Nanobody design against Methanothrix dihydropteroate synthase

This site on dihydropteroate synthase from an unclassified Methanothrix posed a problem of mixed chemistry. Its largely helical surface placed methionine, isoleucine, valine and phenylalanine alongside glutamines, lysines and acidic residues. A binder had to cover nonpolar carbon while replacing the hydrogen bonds that nearby polar groups would otherwise make with water. All structures and binding effects described here were computed, and confirming them would take experiments.

Target sequence, possibly a single domain of the protein: MGVGEGGSRALGGKGSFRTLAVRGLTSMEAIVIKQEMLARGGDAAIPMGALRCDPGEMEILILGTLTQIQGLIKNLMGQPFQLPAVARAIGEALERLEDPKRYW

Starting nanobody: QVQLQESGGGLVQAGGSLRLSCKASGIIFSDYVMTWYRQAPGKERELVALIDIIGDTHTVDSVKGRFTISRDNVQNTVYLEMNNLKPEDTAVYYCNAGNLDRSVNYWGQGTQVTVSS

Co-folded model of the target and the binder:
Amino acid sequence: MGVGEGGSRALGGKGSFRTLAVRGLTSMEAIVIKQEMLARGGDAAIPMGALRCDPGEMEILILGTLTQIQGLIKNLMGQPFQLPAVARAIGEALERLEDPKRYW
Amino acid sequence: QVQLQESGGGLVQAGGSLRLSCKASGIIFSDYVMTWYRQAPGKERELVALIDIIGDTHTVDSVKGRFTISRDNVQNTVYLEMNNLKPEDTAVYYCNAGNLDRSVNYWGQGTQVTVSS
Repeated sequence: MGVGEGGSRALGGKGSFRTLAVRGLTSMEAIVIKQEMLARGGDAAIPMGALRCDPGEMEILILGTLTQIQGLIKNLMGQPFQLPAVARAIGEALERLEDPKRYW
Repeated sequence: QVQLQESGGGLVQAGGSLRLSCKASGIIFSDYVMTWYRQAPGKERELVALIDIIGDTHTVDSVKGRFTISRDNVQNTVYLEMNNLKPEDTAVYYCNAGNLDRSVNYWGQGTQVTVSS
């Protein structure tokens, strides 16, 4: 059984809300992403399970409109560490949501 | 009432230096992640540098090695030291204070930096 989005959404264009989980972040990377989302009027949250002890095992839940997340992607591309790779992964996840395919 | 007041902007020749300041009031400054953003005419606002509550810093690639963010929790002030300025650094620079636990953020009014060739 496949799922087309991280959560059900009402019909919407550029204002459609998205929820995306991102794992494997350092603390600084998570802070940057949350700050970038707050700056755009969105947010990012740390799920309860993200309180693991391992460094670089931070998880965040990005909460925002498509436009807000696309702005995040653009700004992460110019940042150090793994943030450009994270931006590409977020972009690929958005493409799957916009063009859902049959999944098992 | 929360206020963030930027200062230190101005006109400078390429290769020059400026130091921006942002003084905060109305918050417990040490609880806030401080971020500098900039916005050039016709472009989106972009993150330049960030300093978290323990003093760890993050700087975007376009200004890495030229710009340094720092904070003084006694003076409730965040700084951006900008060296080897280039015309493409011309923008309005904004201070942002974010409390990530409370998911709130505040903006300053901005200070103009103009770098002439």

Residues were numbered sequentially along each chain, without an antibody scheme. In the starting model, the binder's CDR2 residues L50 and H58 covered target M28 and V32, while CDR3 residues L100 and S103 met target K34. Binder Y37 and N96 hydrogen-bonded to target Q35. Each round edited the best design so far, called the template, and was judged against it.

1. L50V/N105Y was predicted to weaken binding greatly, and the starting design remained the template. Binder L50 had rested against target M28, I31, V32 and Q35, and N105 in CDR3 against target L38. The variant could not be placed reliably. Valine may have been too short for the nonpolar patch, or tyrosine too bulky for its position.

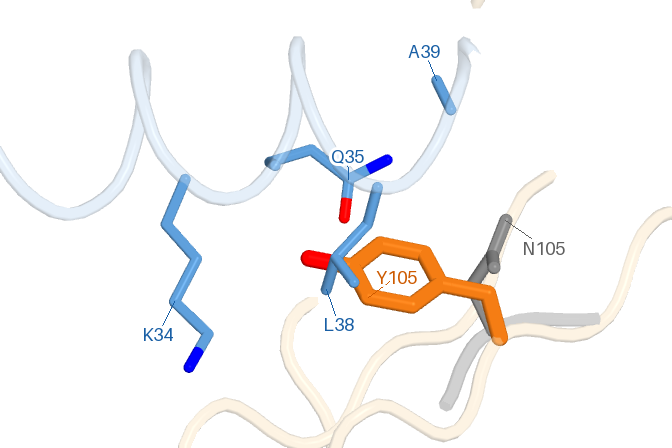
Binder edit N105Y, overlaid on the template's pose, with the old side chain gray, the new one orange and target K34, Q35, L38 and A39 blue. These views use one predicted model apiece and draw its polar contacts as dashes; the description keeps to bonds found in a majority of the models.

2. With D101S/R102L, predicted affinity increased greatly, and both edits entered the template. Neither CDR3 residue had held a steady target contact. Afterward S101 only grazed target L51, and L102 still had no lasting partner. In CDR2, however, D52 gained contact with target M28 and C53, and I54 with C53. Removing the charged pair may have let the loops settle differently, although neither edit could be credited alone.

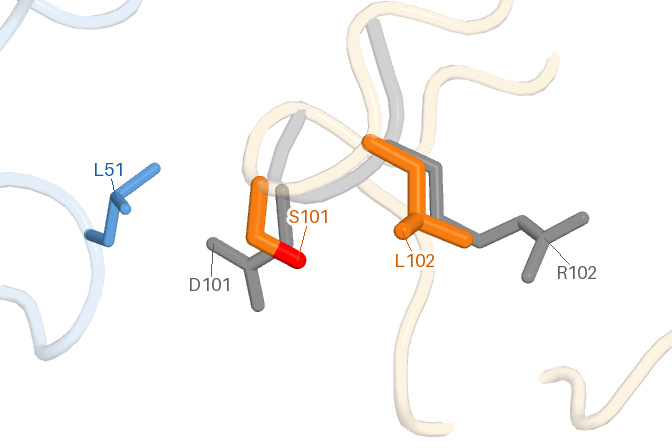
Binder edits D101S/R102L with target L51.

3. D52S/H58F left predicted affinity essentially unchanged and was not adopted. Binder F58 kept the histidine's contacts with target M28, V32, P80 and F81 and reached L83, but gave up the hydrogen bond to Q79. The smaller S52 only brushed target I31 and C53, and binder D61 lost a backbone hydrogen bond to target G78. Wider nonpolar coverage perhaps offset these losses.

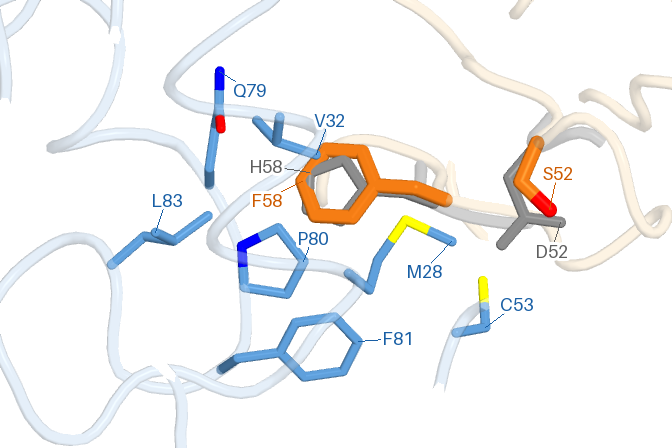
Binder edits D52S/H58F among target M28, V32, C53, Q79, P80, F81 and L83.

4. D56Y/S103Q was expected to hurt binding, so the template stood. In CDR2, Y56 reached target C53, where the aspartate had only skimmed M28. Binder Q103 lay against target L38 and no longer made the serine's hydrogen bonds to K34 and D43. The backbone bond from binder L100 to K34 also disappeared, as did the packing of binder D52. The new contacts apparently did not repay these losses.

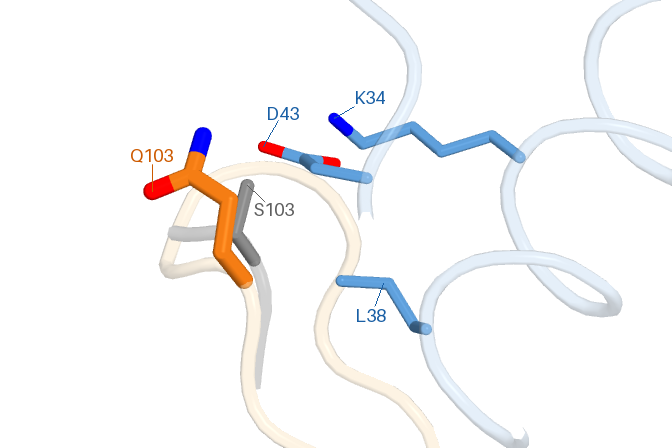
Binder edit S103Q beside target K34, L38 and D43.

5. The L100F/S103D variant was predicted to bind far worse and was set aside. Binder F100 extended the leucine's contacts with target I31 and K34 to Q35, L38 and I46, but lost the backbone hydrogen bond to K34. Binder D103 formed a salt bridge with K34 while sitting close to the like charge of target D43. Repulsion between the acids, or crowding by the ring, plausibly outweighed the gains.

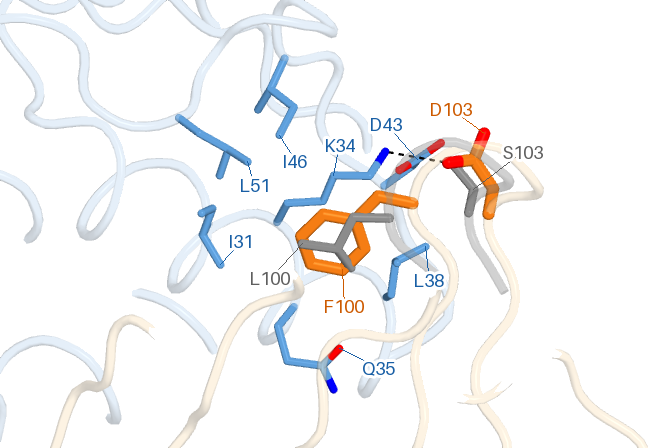
Binder edits L100F/S103D with target I31, K34, Q35, L38, D43 and I46.

6. L50F/H58L was predicted to strengthen binding and became the template. Binder F50 covered the same target residues as the leucine: M28, I31, V32 and Q35. L58 kept contact with target M28, V32, P80 and F81, without the histidine's hydrogen bond to Q79. Nearby packing rearranged, and the backbone of framework L47 gained a hydrogen bond to target N75. A broad ring paired with a flexible aliphatic side chain probably fitted this nonpolar patch more closely.

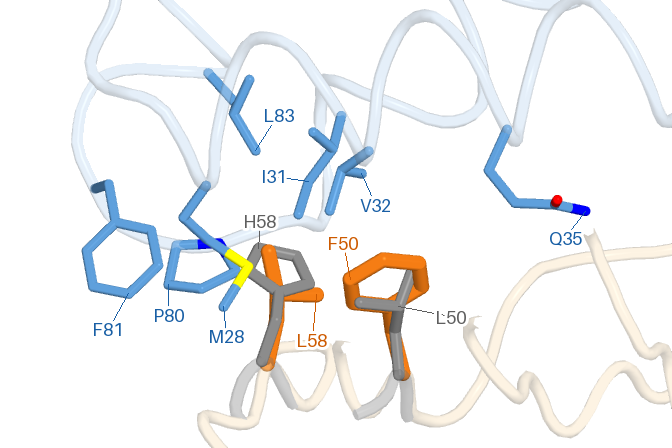
Binder edits L50F/H58L against target M28, I31, V32, Q35, P80 and F81.

7. Predicted affinity decreased sharply with L58P/L100V, which was dropped. The binder's leucines had covered separate areas, L58 around target M28 and F81, and L100 along I31, K34 and Q35. No dependable pose emerged. Proline could have distorted the CDR2 backbone, while valine shortened the reach of CDR3.

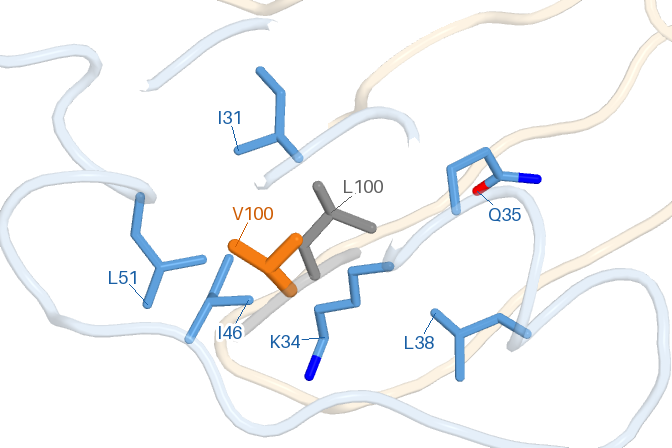
Binder edit L100V, overlaid on the template's pose, near target I31, K34, Q35 and L38.

8. L100I/S103Y was predicted to diminish binding severely and was not kept. In the template, the L100 backbone and S103 both hydrogen-bonded to target K34, and S103 also to D43. The variant's placement was uncertain. Isoleucine branches closer to the backbone than leucine, and tyrosine holds its hydroxyl much farther out than serine, so either could have disrupted this arrangement.

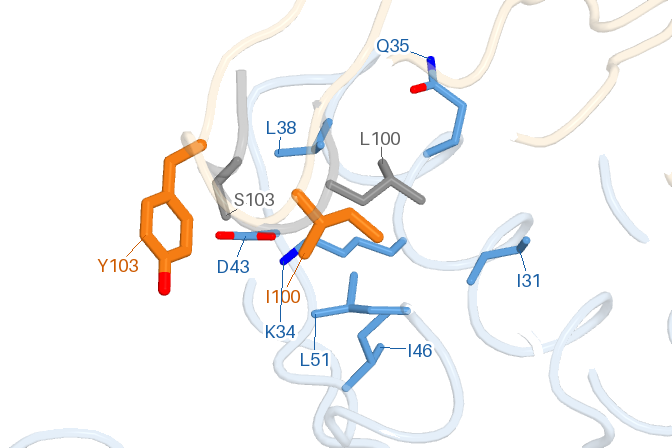
Binder edits L100I/S103Y, overlaid on the template's pose, with target I31, K34, Q35, L38 and D43.

9. F50R/L100Q was expected to hurt binding badly, leaving the template in place. Binder F50 and L100 had both lain against target I31 and Q35, and the variant gave no trustworthy contacts to compare. Putting a charge and an amide in place of these hydrocarbon side chains probably made the surface costlier to bury.

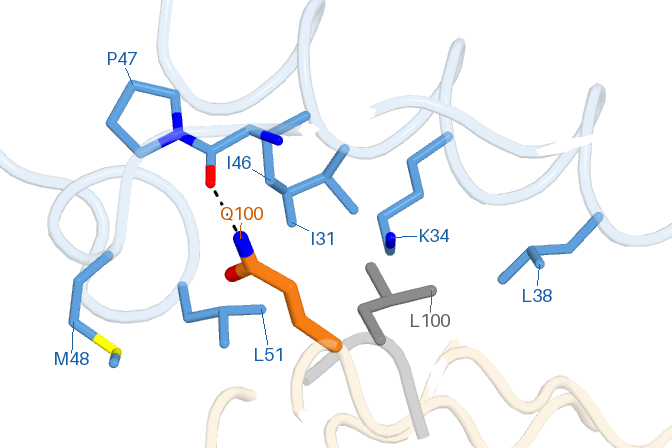
Binder edit L100Q with target I31, K34, L38, I46 and L51.

10. D52N/T59A made no appreciable difference to predicted binding, and the template was retained. Binder N52 stayed against target I31 but left C53, and L58 lost contact with target M28. In CDR2, A59 grazed target P80 just as the threonine had. Neither the charge at 52 nor the hydroxyl at 59 appeared essential.

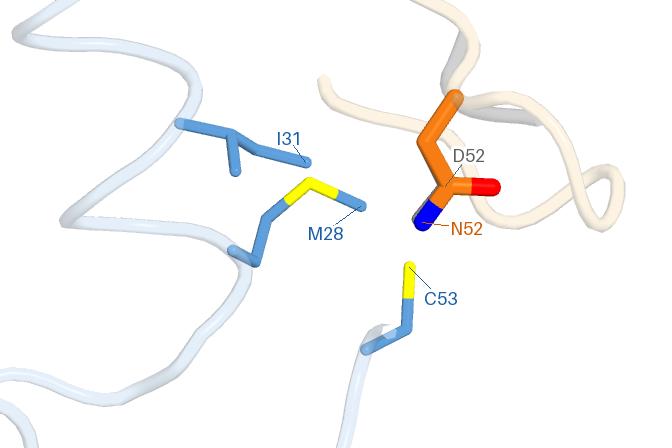
Binder edit D52N near target M28, I31 and C53.

11. The N96S/S103R variant was predicted to bind much worse and was discarded. In CDR3, N96 had hydrogen-bonded to target Q35, and S103 to K34 and D43. With no reliable pose, the cause remained a matter of inference. Serine may have fallen short of Q35, and arginine, though complementary to D43, would have brought bulk and positive charge beside K34.

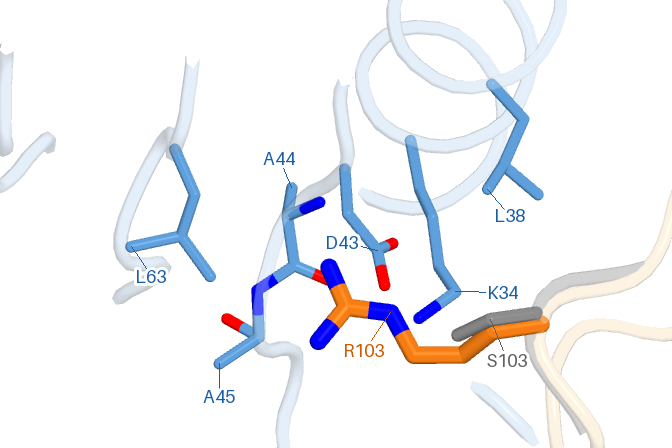
Binder edit S103R, overlaid on the template's pose, near target K34, L38 and D43.

12. F50H/T57I was predicted to weaken binding substantially and was rejected. The binder shifted on the target, and H50 barely reached target L63, having left the phenylalanine's patch of M28, I31, V32 and Q35. CDR2 position 57 lost its slight contact with M28, and framework Y37 its hydrogen bond to target E36. The smaller, more polar ring seemed the likelier cause, though the edits were not separated.

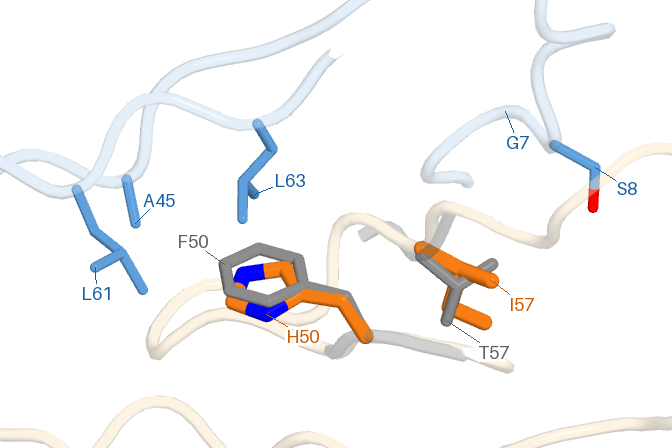
Binder edits F50H/T57I, with the template overlaid on the new pose, near target G7, S8, A45, L61 and L63.

13. With T57V/N96T, predicted affinity decreased steeply, so neither edit was kept. Binder T96 still hydrogen-bonded to target Q35, as the asparagine had, and V57 lost only a glancing contact with target M28. These small changes did not explain so large an effect.

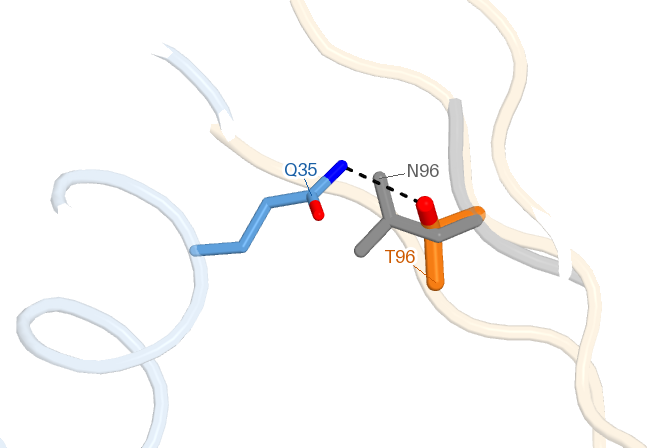
Binder edit N96T and target Q35, with the template overlaid on the new pose.

14. L100I/S101I was predicted to diminish binding greatly, and the template held. Binder L100 had lain along target I31, K34 and Q35, while S101 in this template sat against target L51. The variant found no convincing placement. Adjacent residues branched near the backbone may have prevented CDR3 from taking its earlier shape.

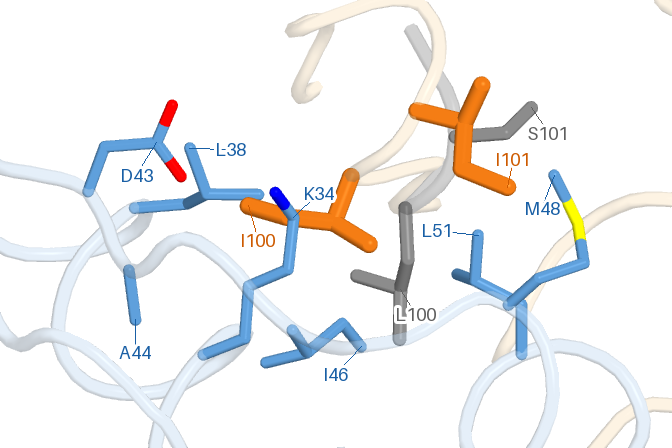
Binder edits L100I/S101I, overlaid on the template's pose, near target K34, L38, I46, M48 and L51.

15. D52S/S103R was expected to hurt binding severely and was not carried forward. Binder D52 had contacted target I31 and C53, and S103 had linked K34 and D43, but the new contacts could not be established. Suspicion fell mainly on arginine, since D52S had been part of a neutral pair in round 3, albeit on an earlier template.

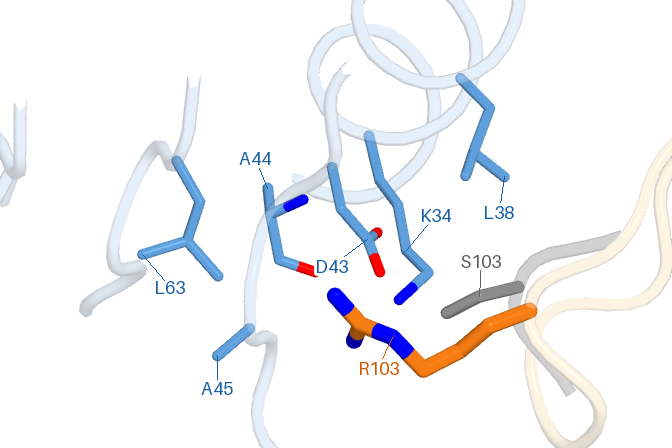
Binder edit S103R, overlaid on the template's pose, with target K34, L38, D43, A44, A45 and L63.

16. The L58H/S101Q variant was predicted to bind far worse and was dropped. Restoring binder H58 recovered the hydrogen bond to target Q79 but gave up contact with M28, while Q101 met target L51 as the serine had. Binder D52 lost contact with target I31, and N105 its hydrogen bond to Q35. Those losses may have outweighed the recovered bond, with either edit potentially responsible.

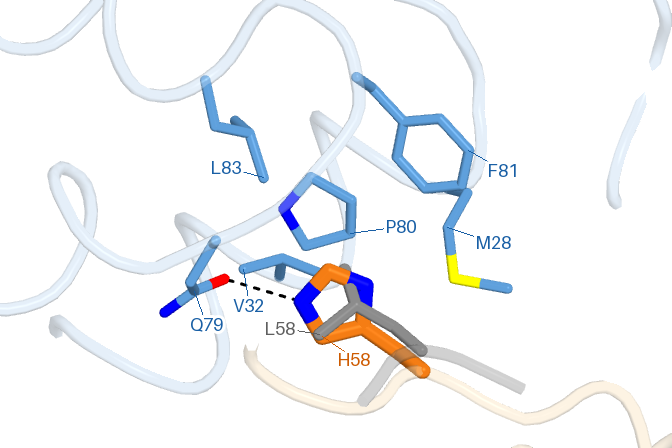
Binder edit L58H among target M28, V32, Q79, P80, F81 and L83.

17. L58V/N105E was predicted to weaken binding greatly, and the template was unchanged. Binder L58 had spanned target M28, V32, P80 and F81, while N105 had hydrogen-bonded to Q35 and touched L38. No pose was reliable. Valine may have underfilled the patch, and glutamate may have placed an unpaired charge against L38.

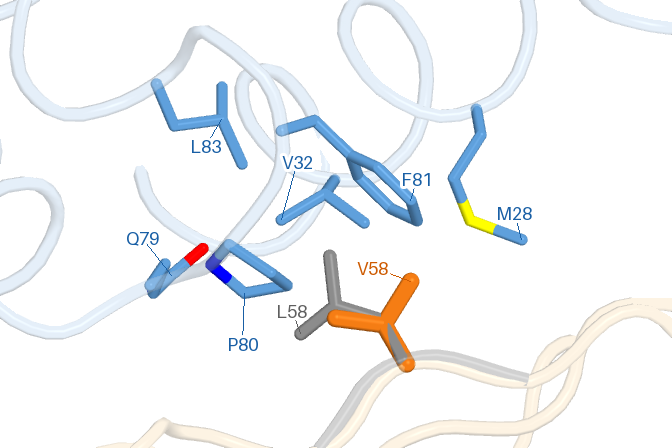
Binder edit L58V, overlaid on the template's pose, near target M28, V32, P80 and F81.

The best design overall came from round 6. It carried L50F/H58L/D101S/R102L and was predicted to bind far better than the start, with a confidently modelled interface.

Final nanobody: QVQLQESGGGLVQAGGSLRLSCKASGIIFSDYVMTWYRQAPGKERELVAFIDIIGDTLTVDSVKGRFTISRDNVQNTVYLEMNNLKPEDTAVYYCNAGNLSLSVNYWGQGTQVTVSS

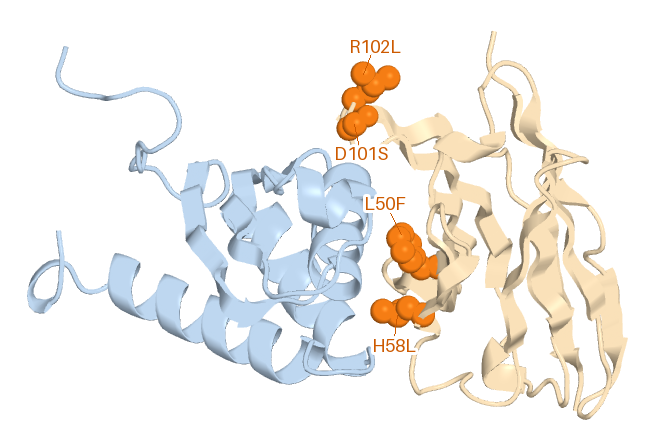
The whole final complex, with the target pale blue, the binder pale orange and the side chains changed from the start as orange spheres.

The predictions favored substantial nonpolar side chains at binder positions 50 and 58, covering target M28, I31, V32, P80 and F81. Phenylalanine at 50 with leucine at 58 was the best pairing tried. In CDR3 they favored leucine at 100 and a small, neutral serine at 103, where it could hydrogen-bond to the oppositely charged target K34 and D43. Serine and leucine were preferred to the charged pair at 101 and 102, despite little direct contact. Around these positions, binder Y37, N96 and N105 supplied hydrogen bonds to target Q35, and framework R45, L47, D61 and W107 extended the interface. Binder positions 52 and 59 appeared more tolerant.

The predictions argued against shortening binder 50 or 58, putting polar residues at 50, and adding bulk or charge at 103. Every variant that replaced N96, L100, S103 or N105 also lost predicted affinity, even when the replacement was chemically similar. Because all edits came in pairs, these preferences for individual positions remained inferences. Overall, the models favored close nonpolar coverage from CDR2 that left the hydrogen bonds to target K34, Q35 and D43 intact.